Biochemist: The target is an Hpt domain-containing protein from Vibrio, possibly just one domain of it, with this sequence: MIDIAQLEEMFEGDKELIQALFMAYLDDNSQAESKVQENVTNKNFEQLFFISHTLYGTLFNLCEFDITPNLKQLEEAARDGELSSTEDLTKVLTELPKIEQQMQAYIS

The starting binder is this nanobody: QVQLVESGGALVQPGGSLRLSCAASGFTVSTYNMRWYRQAPGKEREWVAGMLSIFGGTSYEDSVKGRFTISRDDARNTVYLQMNSLKPEDTAVYYCNVALLGNYWGQGTQVTVSS

Predicted complex (target, then binder):
């Protein structure tokens, strides 16, 4: 989950800017859960590395600190041609849609 | 065409039980991650439970752990939420959700827990 209080402090309470950042994320990453799961199933480590690296950087900059460690583990494992633990993968796949819903609630 | 239809919401007393159903069409429930959310009046929609299509993984929000169970009937293309030991704070509209090429939501079913 995104730390909304910290994100608002970072942007000095500029809610319109935060809404724009969330809309940009949702536009670019609305299929992130599906893509992560598909590439896990197919063991496409090149794409898993790319997706996890991109999601890590994007979400960390939006003050998401709960699943970003798990995304880093997924990225590092994929770099080595491996899957991270089932626990890491389960957390990432469970939390991505909750983060998207958090953003949608903020925008509406 | 993706469609989700929730049913089974009712008025129940505290300590009671309900089973919610989410009938899906336009996709196969066993292929995608299925979720239950709820929204109480004046509050934001919150995640309640999820079922992954891989790993056999189910997960629950802490306040419902041990009371709620998500399950699936593949022959009926239906997802369930068994809710036991219901409390007044469980009062909400309950929504089924799937993420495909977009987020799809049902219209919701009202659960009211009151004496």
């Amino acid at each position: 989950m995104i730390d909304i209080a910290q994100l608002e402090e970072m942007f000095e309470g500029d809610k319109e800017l935060i809404q724009a950042l969330f809309m940009a994320y949702l536009d670019d990453n609305s299929q992130a859960e599906s893509k992560v799961q598909e590439n896990v199933t197919n063991k496409n480590f090149e794409q898993l590395f790319f997706i996890s690296h991109t999601l890590y950087g994007t979400l960390f900059n939006l003050c998401e600190f709960d699943i970003t460690p798990n995304l880093k583990q997924l990225e590092e494992a994929a770099r080595d041609g491996e899957l991270s633990s089932t626990e890491d993968l389960t957390k990432v796949l469970t939390e991505l849609p909750k983060i998207e819903q958090q953003m949608q609630a903020y925008i509406s | 065409q993706v469609q989700l239809v929730e049913s089974g919401g009712a008025l129940v007393q505290p300590g009671g039980s309900l089973r919610l159903s989410c009938a899906a069409s336009g996709f196969t429930v066993s292929t995608y991650n299925m979720r239950w959310y709820r929204q109480a009046p004046g509050k934001e929609r919150e995640w309640v439970a999820g079922m992954l299509s891989i790993f056999g993984g189910t997960s629950y929000e802490d306040s419902v752990k041990g009371r709620f169970t998500i399950s699936r009937d593949d022959a009926r293309n239906t997802v369930y939420l068994q809710m036991n030991s219901l409390k007044p704070e469980d009062t909400a509209v309950y929504y089924c959700n799937v993420a495909l090429l977009g987020n799809y939501w049902g219209q919701g079913t009202q659960v009211t827990v009151s004496s």

Where do they meet?

Structural biologist: All the structures are computed, and every gain, loss or tie is likewise an estimate, not a measurement. Numbering runs sequentially along each chain, without an antibody scheme. The site is helical, spanning roughly target residues 31–41 and 86–105.

In the nanobody's CDR1, Asn33 hydrogen-bonds to target Glu33 and Gln37, while Arg35 forms a salt bridge with Glu33 and rests on Pro97. In CDR2, Ser53 bonds to Gln37, and Leu52, Ile54 and Phe55 cover a patch including target Thr86, Leu89, Thr90 and Leu93. Framework Trp47 lies against target Thr94 and Lys98, and Tyr37 against Gln101. In CDR3, Leu100's backbone bonds to target Ser34, and Asn103 to Glu100.

Biochemist: What does Gly57Thr/Asn103Gln do to the nanobody?

Structural biologist: It is predicted to boost binding, and becomes the current lead. Thr57 in CDR2 brushes target Thr90, where glycine made no steady contact. Gln103 trades the hydrogen bond to target Glu100 for light contact with Glu33 and Glu100. Neither swap can be credited separately.

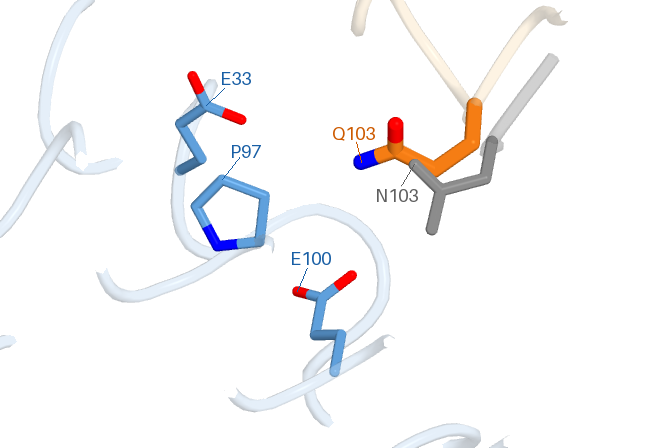
Asn103Gln near target Glu33, Pro97 and Glu100, with the old side chain gray, the new one orange and target residues blue. These views use one predicted model apiece and draw its polar contacts as dashes; a bond that most other predictions lack is treated as absent in the text.

Biochemist: And Ala99Pro/Gln103Asn on that lead?

Structural biologist: This mutant ranks worse and is set aside. In CDR3, Pro99 presses on target Glu33, which alanine only grazed, but Asn103 finds no steady partner. Arg35 gains a bond to target Leu93's backbone, while Leu100 loses its bond to Ser34. Proline's rigidity may reshape the loop.

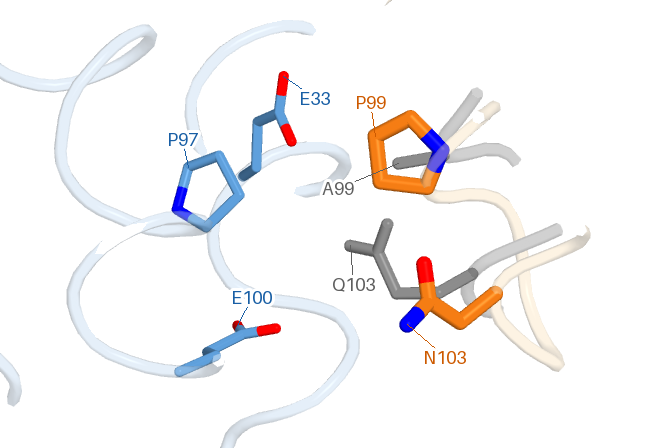
Ala99Pro/Gln103Asn beside target Glu33, Pro97 and Glu100.

Biochemist: How about Asn33Tyr/Leu52Phe/Ser53Gly?

Structural biologist: The modelled interface deteriorates sharply, with no reliable placement of the nanobody. The mutant replaces the side chains bonding to target Glu33 and Gln37, and adds bulk over Thr90 and Leu93. Lost bonds or crowding could each be responsible.

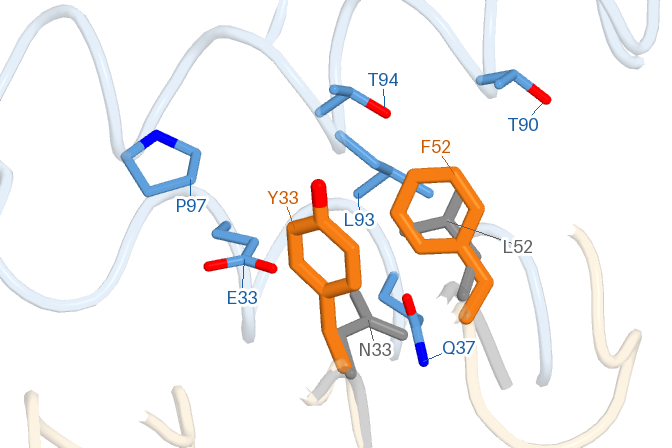
Asn33Tyr and Leu52Phe laid onto the earlier pose, with target Glu33, Gln37, Thr90, Leu93, Thr94 and Pro97.

Biochemist: What happens with Ile54Phe alone?

Structural biologist: It is predicted to bind far worse. Isoleucine nestles against target Gln37 and Leu93, whereas phenylalanine leaves the docking uncertain. Both are hydrophobic, so the ring's size or shape is the likely problem.

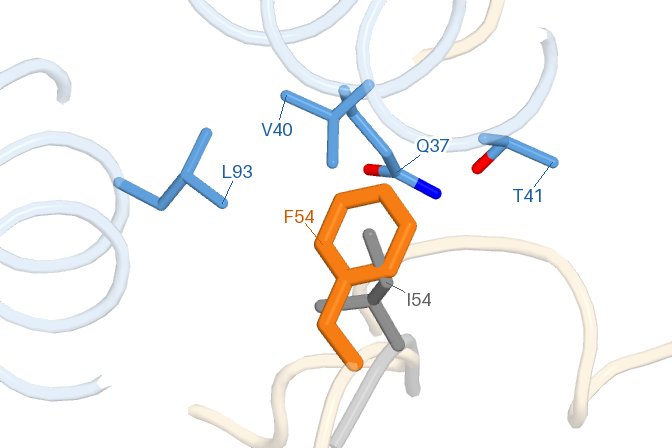
Ile54Phe among target Gln37, Val40, Thr41 and Leu93.

Biochemist: And Asn33Val?

Structural biologist: The modelled interaction gets much weaker, and no trustworthy pose emerges. Valine is similar in size to asparagine, but its side chain cannot hydrogen-bond to target Glu33 or Gln37. That suggests this spot needs the amide's polar contacts.

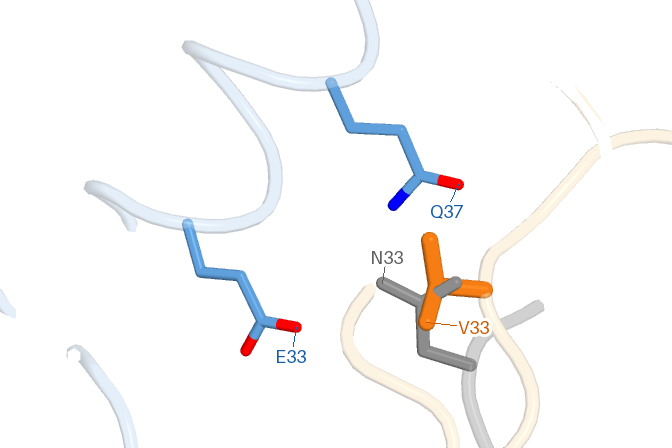
Asn33Val facing target Glu33 and Gln37.

Biochemist: What about Leu52Ile?

Structural biologist: The modelled interface improves, making this the current lead. Isoleucine covers target Thr90 and Leu93, just as leucine does. Nearby, the binder's Thr57 gains a hydrogen bond to Thr90, although Leu100 loses its backbone bond to Ser34. Branching closer to the backbone may seat CDR2 more favorably.

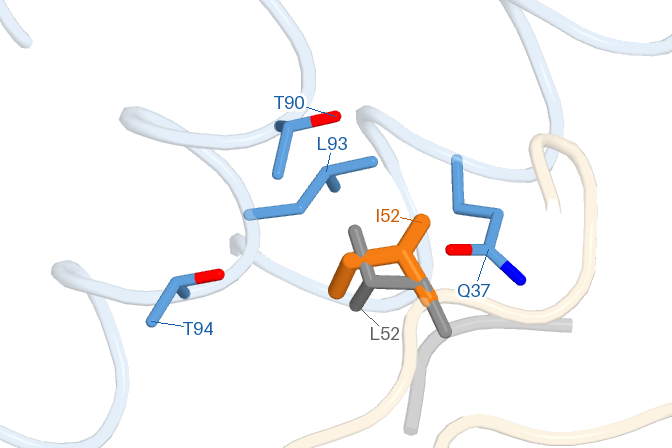
Leu52Ile with target Gln37, Thr90, Leu93 and Thr94.

Biochemist: And Ile52His at the same position?

Structural biologist: That ranks far worse, without a dependable binding geometry, so Ile52 stays. A flat, polar ring is probably a poor match for target Leu93 and the methyl group of Thr90, which suit an aliphatic partner.

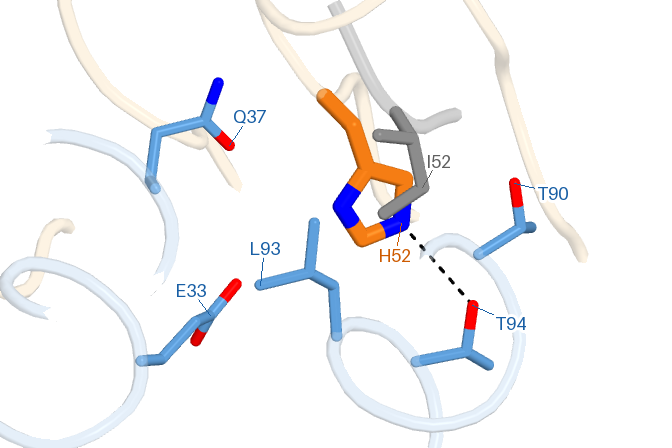
Ile52His near target Glu33, Gln37, Thr90, Leu93 and Thr94.

Biochemist: How does Thr31Asp/Met34Val/Leu101Gly fare?

Structural biologist: It is predicted to bind better, and all three swaps enter the current lead. In CDR1, residue 31 skims target Gln37 before and after, and residue 34 has no steady target contact either way. In CDR3, Gly101 makes a backbone hydrogen bond to target Gln31, which leucine only brushed. Glycine's flexibility might help, but its contribution is not isolated.

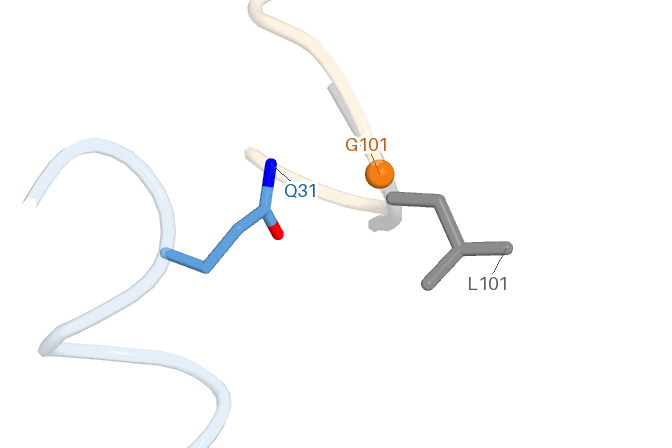
Leu101Gly beside target Gln31.

Biochemist: What comes of Ile54Ser/Phe55Leu/Gly101Leu?

Structural biologist: These swaps are predicted to diminish binding, so the lead stands. Its Ile54 now sits against target Gln37 and Val40, whereas serine only grazes Gln37 and Thr41. Residue 55 shifts from target Thr86 and Leu89 to Leu89 and Thr90. The binder also loses the bonds from residue 101 to Gln31 and from Ser53 to Gln37. Any of these could contribute.

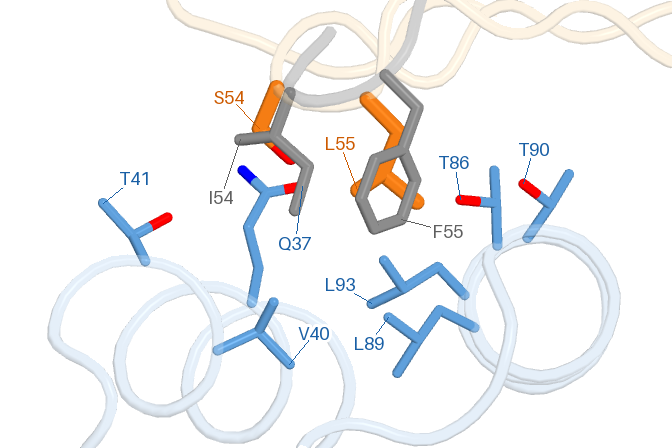
Ile54Ser and Phe55Leu with target Gln37, Val40, Thr41, Thr86, Leu89, Thr90 and Leu93.

Biochemist: And Ser59Tyr, in CDR2?

Structural biologist: The modelled interaction weakens greatly. Serine lightly touches target Thr90 and Thr94, but tyrosine makes no steady contact. The binder's Ile52 shifts from Thr90 to Thr94, Trp47 loses Thr94, and Thr57 loses its bond to Thr90. Gln103 gains a bond to target Glu100, yet the bulky ring appears to unsettle the surrounding packing.

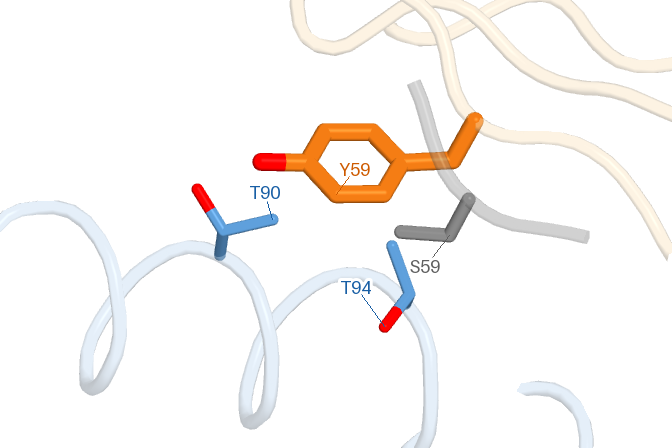
Ser59Tyr near target Thr90 and Thr94.

Biochemist: What does Ile54Val do?

Structural biologist: It ranks worse than the current lead. Valine keeps the contact with target Gln37 but loses Val40. Being one carbon shorter, it probably cannot reach that hydrophobic neighbor.

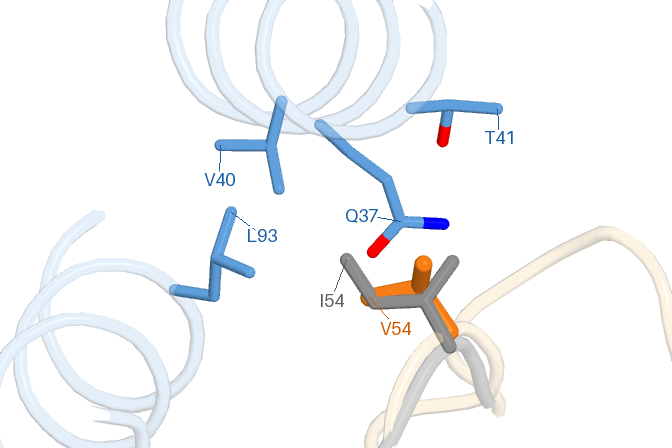
Ile54Val among target Gln37, Val40, Thr41 and Leu93.

Biochemist: How about Asp31Glu/Thr57Ala/Gly101Trp?

Structural biologist: The modelled interface deteriorates substantially. Binder residue 31 still skims Gln37, and Trp101 keeps the backbone bond to Gln31, so that bond does not require glycine. Ala57, however, gives up threonine's hydrogen bond and snug fit with target Thr90, and Ile52 loses Thr90 too. That loosening is a plausible cause, though not isolated. Regained bonds from Leu100 to target Ser34 and Gln103 to Glu100 do not compensate.

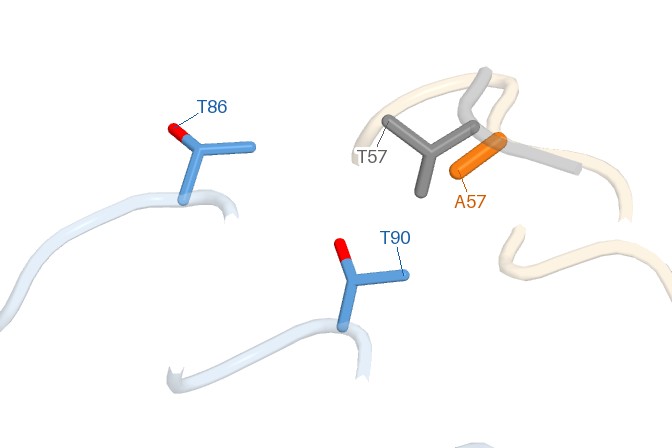
Thr57Ala beside target Thr86 and Thr90.

Biochemist: And Asp31Thr/Val34Met/Ile52Ala?

Structural biologist: This mutant is predicted to bind much worse, and its position on the target is unresolved. Thr31 and Met34 make little or no target contact in earlier leads, which dock with both present. Suspicion therefore falls on Ala52, probably too short to cover target Thr90 and Leu93.

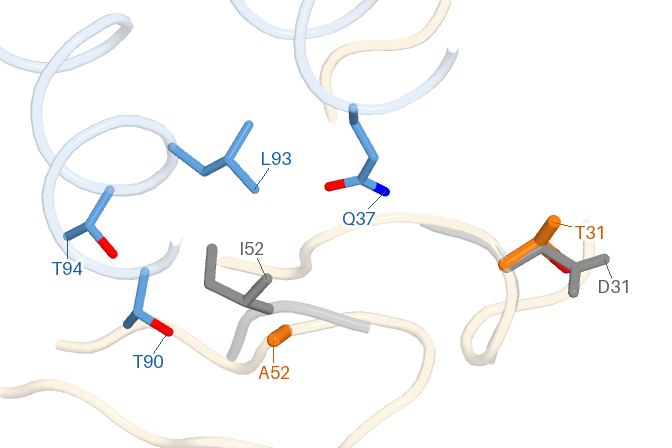
Asp31Thr and Ile52Ala laid onto the earlier pose, with target Gln37, Thr90, Leu93 and Thr94.

Biochemist: What about Asn33Thr?

Structural biologist: It ranks far worse, with no credible docked arrangement. Threonine is polar, but its short hydroxyl side chain presumably cannot bridge target Glu33 and Gln37 as asparagine's amide does. Together with valine, this suggests geometry matters as well as polarity.

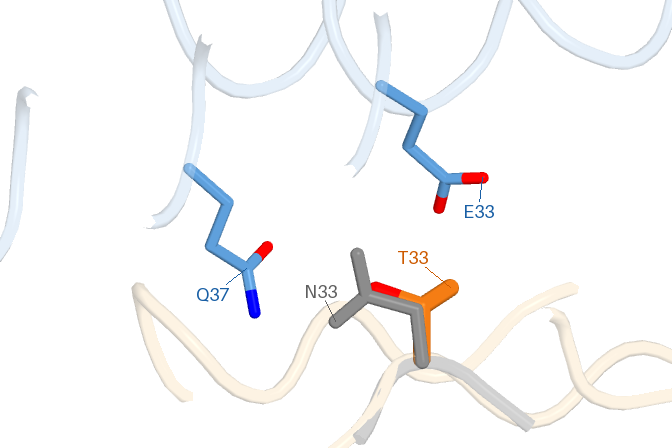
Asn33Thr laid onto the earlier pose, facing target Glu33 and Gln37.

Biochemist: How does Asp31Ser/Arg35Phe/Ile54Leu compare?

Structural biologist: It is predicted to diminish binding greatly. Ser31 still brushes target Gln37, and Leu54 keeps isoleucine's contacts with Gln37 and Val40. Phe35 lies against target Thr94 and Pro97 but cannot form arginine's salt bridge with Glu33. Losing that charge pair is the likeliest explanation, although the other swaps may contribute.

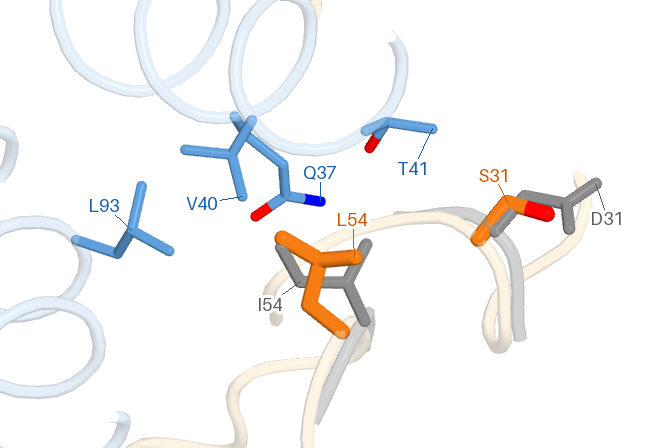
Asp31Ser and Ile54Leu with target Gln37, Val40, Thr41 and Leu93.

Biochemist: And Arg35Ser/Phe55Gly?

Structural biologist: The modelled interaction becomes far weaker, and the nanobody has no well-defined place to sit. Serine removes the charge facing target Glu33, and glycine removes the ring covering Thr86 and Leu89. Either loss might be enough.

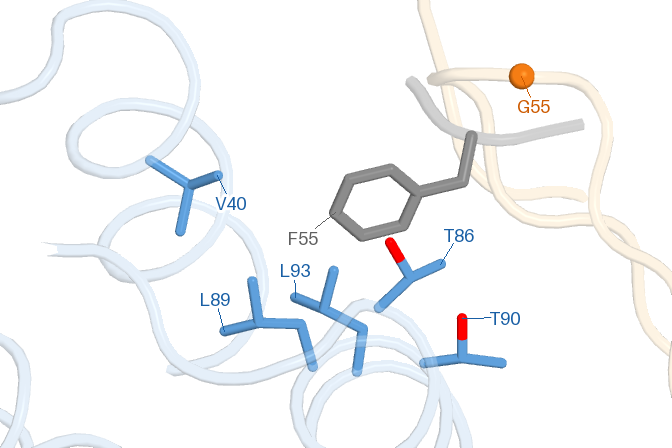
Phe55Gly laid onto the earlier pose, with target Val40, Thr86, Leu89, Thr90 and Leu93.

Biochemist: Which design comes out best overall?

Structural biologist: The current lead, carrying Thr31Asp/Met34Val/Leu52Ile/Gly57Thr/Leu101Gly/Asn103Gln. It ranks far better than the start, and its interface is predicted with confidence. Its sequence is: QVQLVESGGALVQPGGSLRLSCAASGFTVSDYNVRWYRQAPGKEREWVAGMISIFGTTSYEDSVKGRFTISRDDARNTVYLQMNSLKPEDTAVYYCNVALGGQYWGQGTQVTVSS

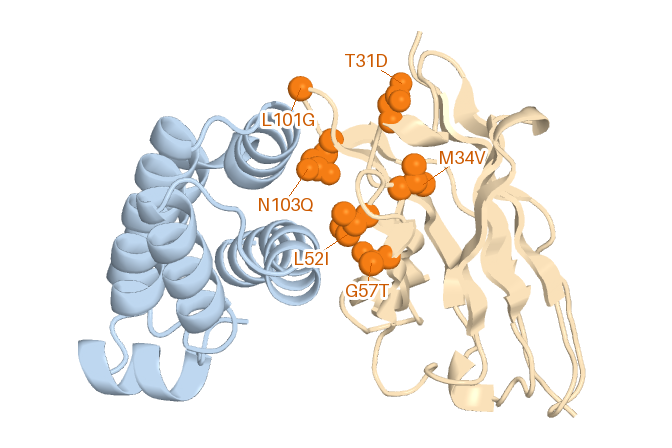
The whole final complex, with the target pale blue, the binder pale orange and side chains that differ from the start as orange spheres.

Biochemist: So what does this target want from a binder?

Structural biologist: The predictions favor a precise polar anchor beside closely fitted hydrophobic side chains. The anchor is the binder's Asn33 amide bridging target Glu33 and Gln37, supported by Ser53's hydroxyl at Gln37 and Arg35's positive charge at Glu33.

For packing, they favor Ile52 over target Thr90 and Leu93, and Ile54 reaching Val40. Phe55 covers Leu89, Trp47 rests on Thr94 and Lys98, and Thr57 offers Thr90 both a hydrogen bond and close contact. Gly101 adds a backbone bond to target Gln31. The evidence is firmest for binder positions 33, 52, 54 and 59, where single swaps isolate the effects.

The predictions argue against replacing Asn33, putting rings at 52, 54 or 59, or shortening 54. Less directly, they discourage removing Arg35's charge or trimming 52, 55 or 57. CDR3 bonds to target Ser34 and Glu100 appear dispensable, and do not make up for a poorer fit around Thr90.